Researcher: Which surface does the minibinder cover on this flavodoxin-like domain-containing protein from Lactobacillaceae?
The target sequence is MQKLILGILAIMGVFSFNSKRNNVQADIVKDNGKNLIIYVSWSGSTEEAAKAIQKYTQADIVELKPQKAYPKDYDNLVKVADNQRLKNIHPAIKTKIKDFSSYQTVYVGFPTWWHQPPMIIYSLFDKYDFNGKTIIPFTTSMSDSIEKSMPEMKELAEKDNAKIITGFRYNMNNKSLEKYLVKNKLIK
The starting binder is LGEEGKKAYEYYLQYLKDNFPESSNQYKNAKAIVERMWDIAEKDPSITDEEFIQALKFLFDFGSL

This is the structural model for those sequences.
Amino acid sequence: MQKLILGILAIMGVFSFNSKRNNVQADIVKDNGKNLIIYVSWSGSTEEAAKAIQKYTQADIVELKPQKAYPKDYDNLVKVADNQRLKNIHPAIKTKIKDFSSYQTVYVGFPTWWHQPPMIIYSLFDKYDFNGKTIIPFTTSMSDSIEKSMPEMKELAEKDNAKIITGFRYNMNNKSLEKYLVKNKLIK
Amino acid sequence: LGEEGKKAYEYYLQYLKDNFPESSNQYKNAKAIVERMWDIAEKDPSITDEEFIQALKFLFDFGSL
């Protein structure tokens, strides 16, 4: 196990992000509140999901970065993720979100780590008040649906008296993303 | 590595092809890790099929890159 995890550095398909995205345009549902996308991403997969949502929703977008950057190698990332999860550590957040109170609908995106959100998502809810907002979780995962993270996301939303919608797992299928957004009246 | 290690390797590479566009970050990153795990396991005769299979399961259970 340790030997195999070790050398998984920097082969993060940094390069060819993607050129063949489905550019189906959908009408934007106007509301008087701003929409925000907050996401954490290690290798770019959750960033791809966040950018796809932004294309359909025109929401403002912000990357959630920890004060201490995640390790760039997989082996040390897993050690950090395990330590934070097992010790209930909420890492400090570097990112500052201007005018957070002005957003009514907030998409919260993360890679699924160990069948739940990364602990930095707890730090997000520690630092910002979600009272009265609608939260839409989204995740990327090689295997887990958003349902694995919904118990934790529901608990966080309930503590802040926020509304939460069952989120989605982005799987690089923008037609399925569009259908989710229409079904939940997040776009027309 | 033996037969079971090879079957697991081929299974997870095929899983990636079936579930992700080859141009996506999810595919490229996961494939690179799986292939590097294979390369390490082939070069180290102390690594058993069981250990290799558990490392692949661990990667996919961790969840996302």
């Amino acid at each position: 196990m340790q030997k195999l995890i070790l050398g998984i550095l920097a082969i993060m398909g940094v390069f060819s992000f993607n050129s063949k995205r489905n550019n189906v345009q959908a009408d934007i549902v106007k509301d008087n509140g701003k929409n925000l996308i907050i996401y954490v991403s290690w290798s770019g997969s959750t960033e791809e999901a966040a950018k796809a949502i932004q294309k359909y929703t025109q929401a403002d977008i912000v990357e959630l970065k920890p004060q201490k950057a995640y390790p760039k190698d997989y082996d040390n990332l897993v050690k950090v993720a395990d330590n934070q999860r097992l010790k209930n550590i909420h890492p400090a957040i570097k990112t500052k979100i201007k005018d957070f109170s002005s957003y009514q609908t907030v998409y919260v995106g993360f890679p699924t780590w160990w069948h739940q959100p990364p602990m930095i998502i707890y730090s997000l809810f520690d630092k910002y008040d979600f009272n009265g907002k609608t939260i839409i979780p989204f995740t990327t995962s090689m295997s887990d649906s958003i349902e694995k993270s919904m118990p934790e996301m529901k608990e966080l939303a309930e503590k802040d008296n926020a509304k939460i919608i069952t989120g989605f797992r982005y799987n690089m299928n923008n037609k399925s993303l569009e259908k989710y957004l229409v079904k939940n009246k997040l776009i027309k | 590595l033996g037969e079971e290690g090879k079957k697991a390797y081929e299974y997870y590479l095929q899983y990636l092809k079936d579930n992700f566009p080859e141009s996506s970050n999810q595919y490229k990153n996961a494939k690179a890790i799986v292939e590097r795990m294979w390369d390490i396991a082939e070069k180290d005769p102390s690594i058993t099929d069981e250990e290799f299979i558990q490392a692949l399961k661990f990667l996919f259970d961790f969840g996302s890159l």

Modeller: Mainly the target's loops around Trp42, Trp114, Met142 and Met172, plus helical residues including Glu48, Tyr74 and Val78. Every structure and binding effect here is computed, not measured. Each variant is compared with the incumbent, the best design so far.

Researcher: How would you classify Asn25→Lys, in the binder's second helix: enhancing, neutral or detrimental?

Modeller: Detrimental to predicted affinity. Asn25 lies against the target's Gly44 and hydrogen-bonds to Glu48. Lysine might seem a natural partner for glutamate, but the variant has no reliable pose, so the short amide may fit better.

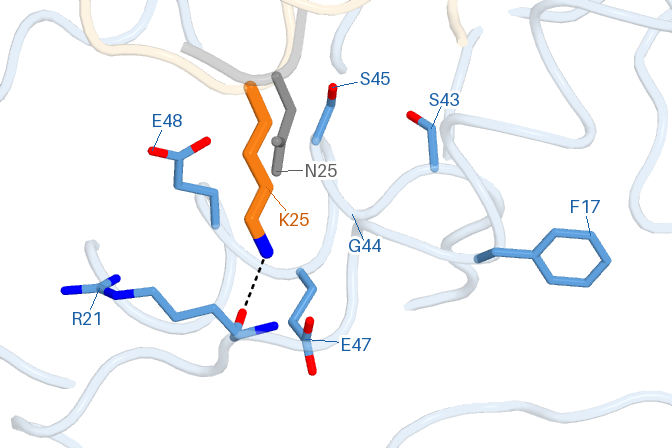
Asn25→Lys near the target's Gly44 and Glu48, with the old side chain gray, the new one orange and target residues blue. The close-ups each come from a single predicted structure, whose polar contacts are dashed; the discussion ignores those that don't recur across predictions.

Researcher: Could Phe58→Arg, in the third helix, give a tighter hold?

Modeller: Yes, a much tighter predicted hold, and this becomes the incumbent. Phenylalanine touches the target's Ile5, Val78 and Trp114, while arginine keeps only Trp114. Arginine can pair favorably with an aromatic ring, but these contacts alone don't explain the gain.

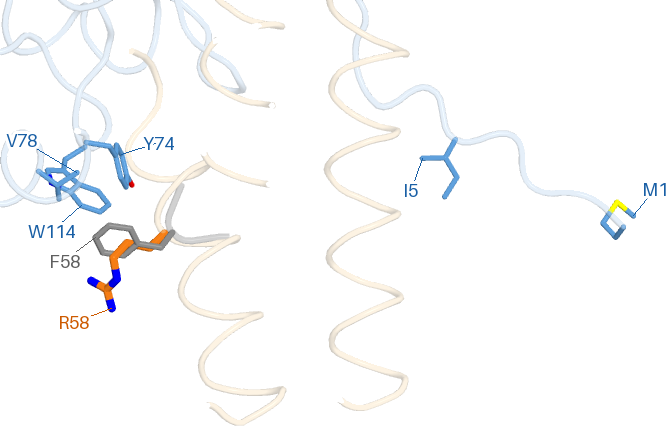
Phe58→Arg with the target's Ile5, Val78 and Trp114.

Researcher: How does Ser64→Leu, in the binder's tail, rate for affinity?

Modeller: Negative, by prediction. Serine sits against the target's Pro111 and hydrogen-bonds to Thr112, Trp113 and Thr140. Leucine keeps the Trp113 backbone bond but meets Trp42, Tyr74 and Met142 instead. Other binder contacts shift: Leu65 gains a bond to Thr140, while Asn25 loses Gly44. The extra bulk probably displaces the tail.

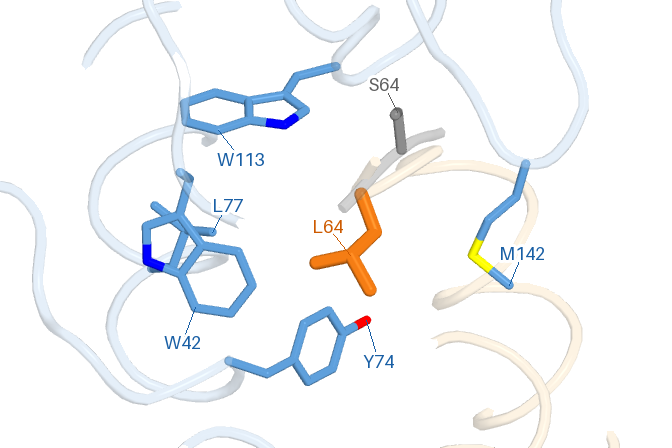
Ser64→Leu with the target's Trp42, Tyr74 and Met142, the old binder overlaid on the new pose.

Researcher: What class does Asp61→Arg, in the third helix, fall into?

Modeller: Neutral in the predictions, so the incumbent stays. Aspartate rests against the target's Trp114 and hydrogen-bonds to His115, whereas arginine only grazes them. That bond appears dispensable.

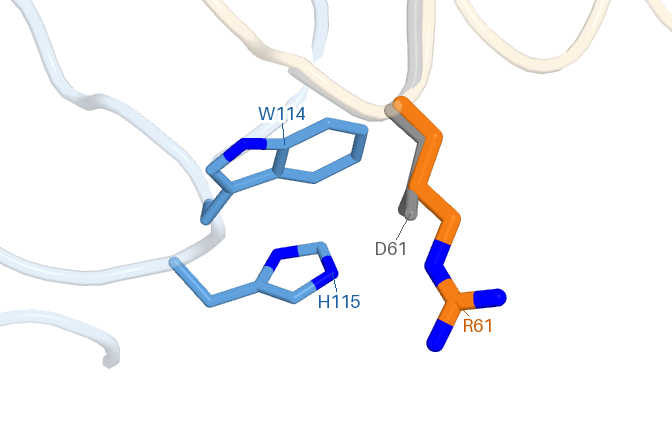
Asp61→Arg beside the target's Trp114 and His115.

Researcher: Could Pro21→Ile, in the loop after the first helix, tighten the grip?

Modeller: No, the modelled grip is far looser. Both residues touch the target's Met172, so contacts don't explain it. Proline's ring restricts the backbone and may hold this loop in shape.

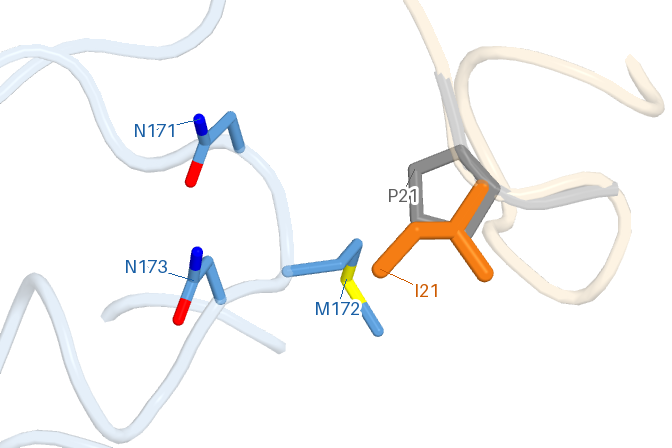
Pro21→Ile near the target's Met172, the old binder overlaid on the new pose.

Researcher: Is Ser64→Gln positive, negative or null?

Modeller: Strongly negative, the predictions say. Serine's bonds to the target's Thr112, Trp113 and Thr140 give way to an uncertain pose. Polar glutamine and hydrophobic leucine both lose to serine, suggesting that small size matters here.

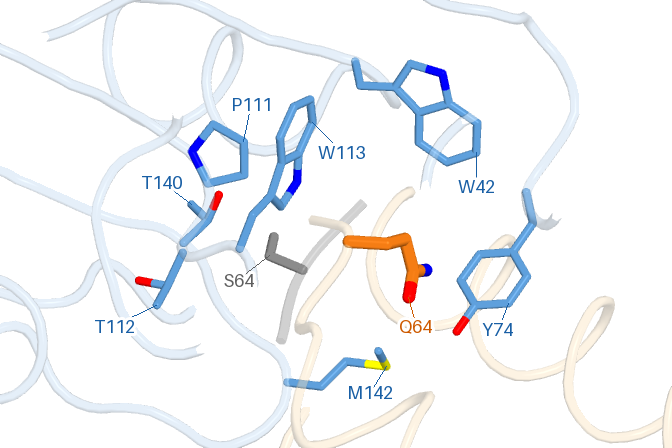
Ser64→Gln among the target's Pro111, Thr112, Trp113 and Thr140.

Researcher: How would you classify Arg58→His?

Modeller: Detrimental, as computed. Histidine still touches the target's Trp114, but it is shorter and mostly uncharged. Since phenylalanine also trails arginine, reach or positive charge may matter more than a ring.

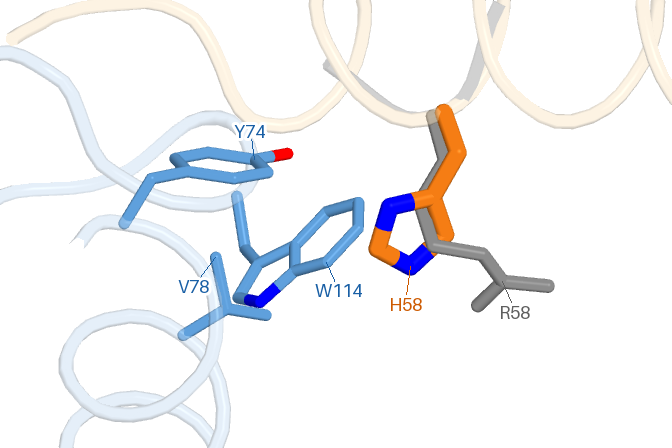
Arg58→His with the target's Val78 and Trp114.

Researcher: Could Phe60→Tyr, in the third helix, strengthen the hold?

Modeller: No, a looser hold is expected. Either ring lies against the target's Met142, leaving the contacts uninformative. Perhaps the added hydroxyl is poorly accommodated in nonpolar surroundings.

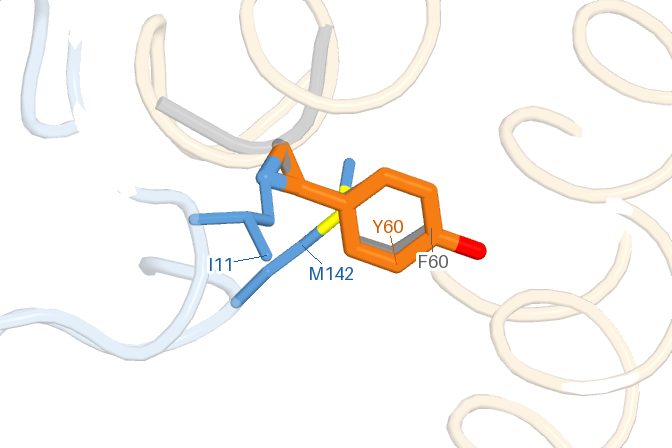
Phe60→Tyr near the target's Met142, the old binder overlaid on the new pose.

Researcher: How do you rate Leu59→Ile, next door?

Modeller: Negative for predicted affinity. Leucine touches both Tyr74 and Met142 on the target, and isoleucine keeps only Tyr74. Branching nearer the backbone probably gives the wrong shape to span them.

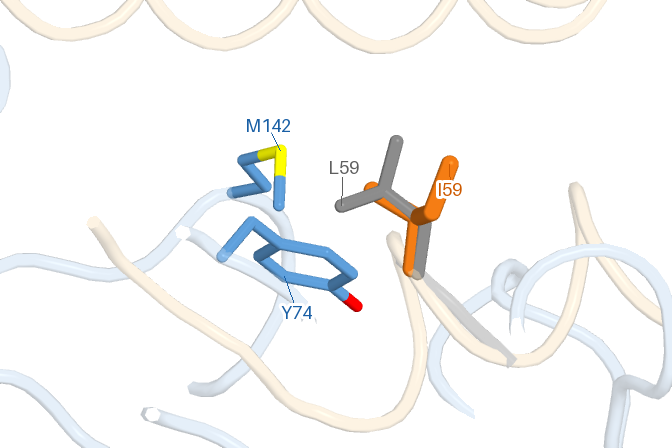
Leu59→Ile with the target's Tyr74 and Met142, the old binder overlaid on the new pose.

Researcher: And Leu59→Asn: enhancing, neutral or detrimental?

Modeller: Severely detrimental in the modelling, with no dependable placement of the binder. Asparagine branches like leucine but offers a polar amide to the target's Tyr74 and Met142. Taken with isoleucine, this suggests that both shape and hydrophobicity count.

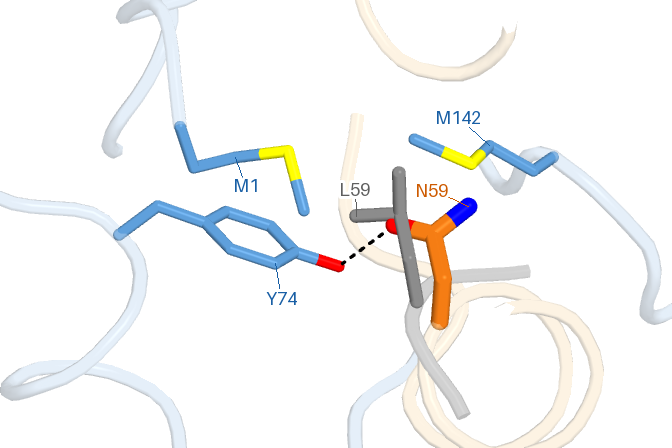
Leu59→Asn with the target's Tyr74 and Met142.

Researcher: Could Phe62→Tyr, late in the third helix, give a firmer hold?

Modeller: No, a far weaker predicted one. Phenylalanine nestles among the target's Tyr74, Leu77, Val78, Ala81, Trp113 and Trp114, with a backbone bond to Trp114. The tyrosine variant has no convincing pose, perhaps because this hydrophobic pocket lacks room or a partner for the hydroxyl.

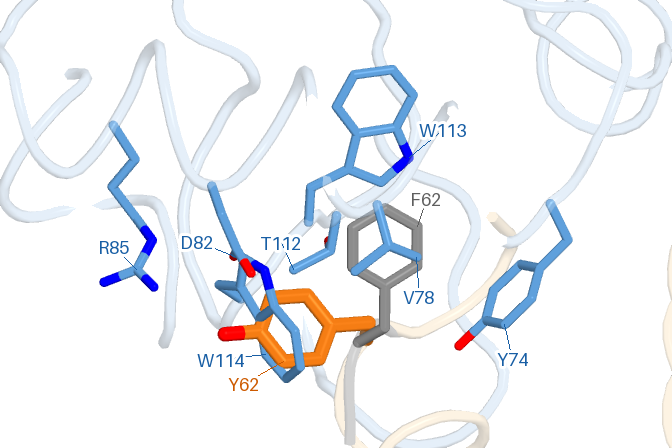
Phe62→Tyr near the target's Tyr74, Trp113 and Trp114, the variant overlaid on the earlier pose.

Researcher: What rating does Gln26→Met, in the second helix, get?

Modeller: Strongly positive by prediction, making it the incumbent, with Arg58 retained. Glutamine contacts only the target's Ser45. Methionine keeps that contact and its backbone bond while also reaching Thr140, Ser141 and Met142. Its flexible, nonpolar chain probably fills this space better, outweighing the lost hydrogen bond from the binder's Asn29 to the target's Ser43.

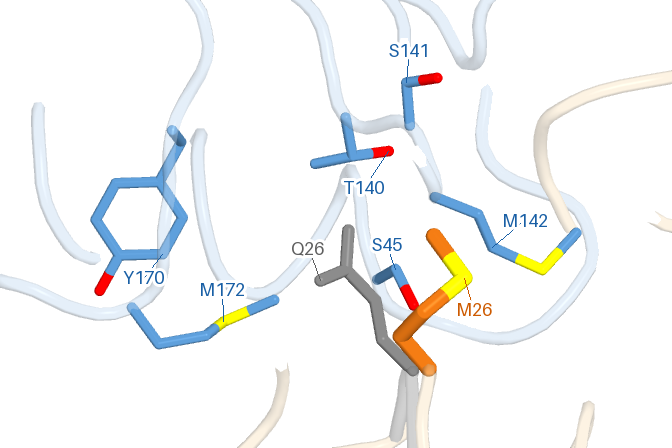
Gln26→Met with the target's Ser45, Thr140, Ser141 and Met142.

Researcher: Where would you class Met26→Ala?

Modeller: Highly detrimental to computed affinity, and the pose becomes uncertain. A methyl group is presumably too short to span the target's Ser45 and Met142 as methionine does, so being nonpolar seems insufficient.

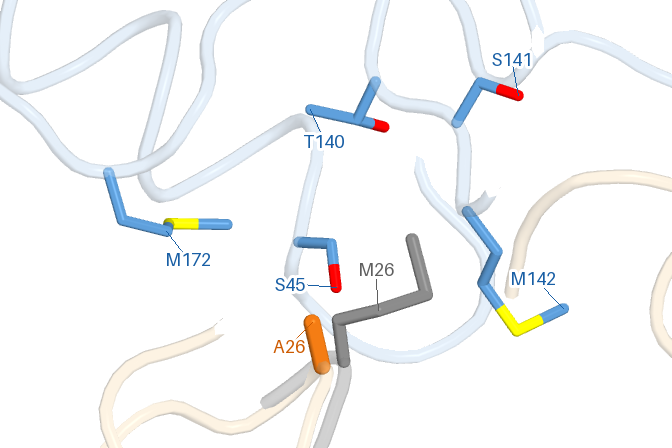
Met26→Ala with the target's Ser45, Thr140 and Met142.

Researcher: Could Phe62→His tighten the hold?

Modeller: No, it is predicted to be much looser, without a trustworthy pose. Histidine brings a smaller, polar ring to the target pocket lined by Leu77, Val78 and Trp113. As with tyrosine, aromatic character apparently cannot make up for added polarity.

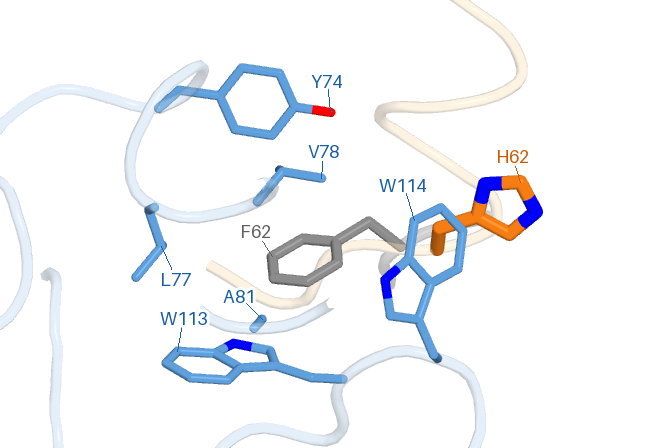
Phe62→His near the target's Leu77, Val78 and Trp113, the variant overlaid on the earlier pose.

Researcher: Is Leu16→Val, in the first helix, positive, negative or null?

Modeller: Negative, on the predictions. Leucine only brushes the target's Met142, and valine makes no consistent contact, although the binder's Tyr15 now leans on Met142 and its Phe20 on Met172. Valine is smaller and less suited to helices, so the cost may lie within the binder's fold.

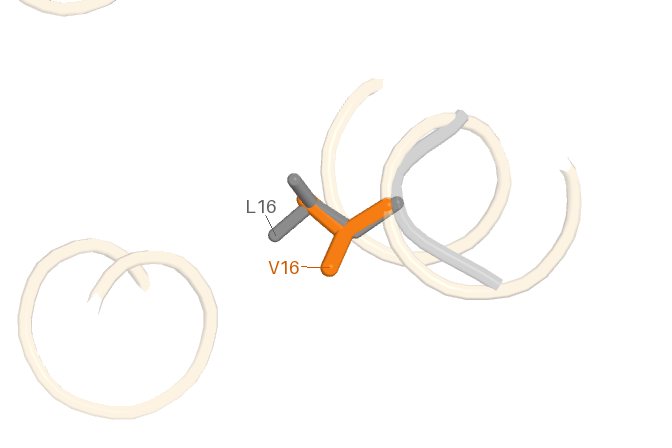
Leu16→Val, the old binder overlaid on the new pose, with no target residue close enough to draw.

Researcher: Which design comes out best overall?

Modeller: The one carrying Phe58→Arg and Gln26→Met, predicted to bind far better than the start, with a confidently modelled interface. In this complex Arg58 also forms a salt bridge with the target's Asp82, a possible reason for its advantage.
Its sequence is LGEEGKKAYEYYLQYLKDNFPESSNMYKNAKAIVERMWDIAEKDPSITDEEFIQALKRLFDFGSL

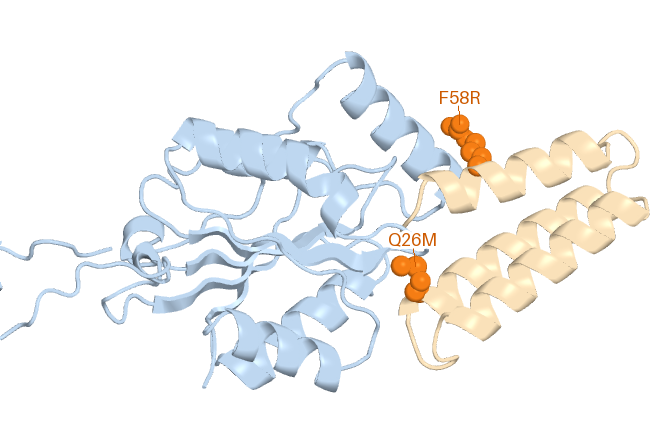
The final complex, target pale blue and binder pale orange, with Arg58 and Met26 as orange spheres.

Researcher: What does this target want from a binder?

Modeller: The predictions favor nonpolar side chains of particular shapes: Phe62 in the pocket by the target's Trp113 and Trp114, Leu59 spanning Tyr74 and Met142, and Met26 and Phe60 also meeting Met142. They favor a long, positive Arg58 near the target's Trp114 and Asp82, a compact Asn25 at Glu48, and a small Ser64 in a tail whose backbone bonds to the target's loops. The binder's Pro21 and Leu16 are worth keeping, possibly for structural support, while position 61 tolerates a charge reversal. They disfavor bulk at binder position 64, lysine at 25, truncation at 26, isoleucine at 59, and added polarity at 59, 60 or 62.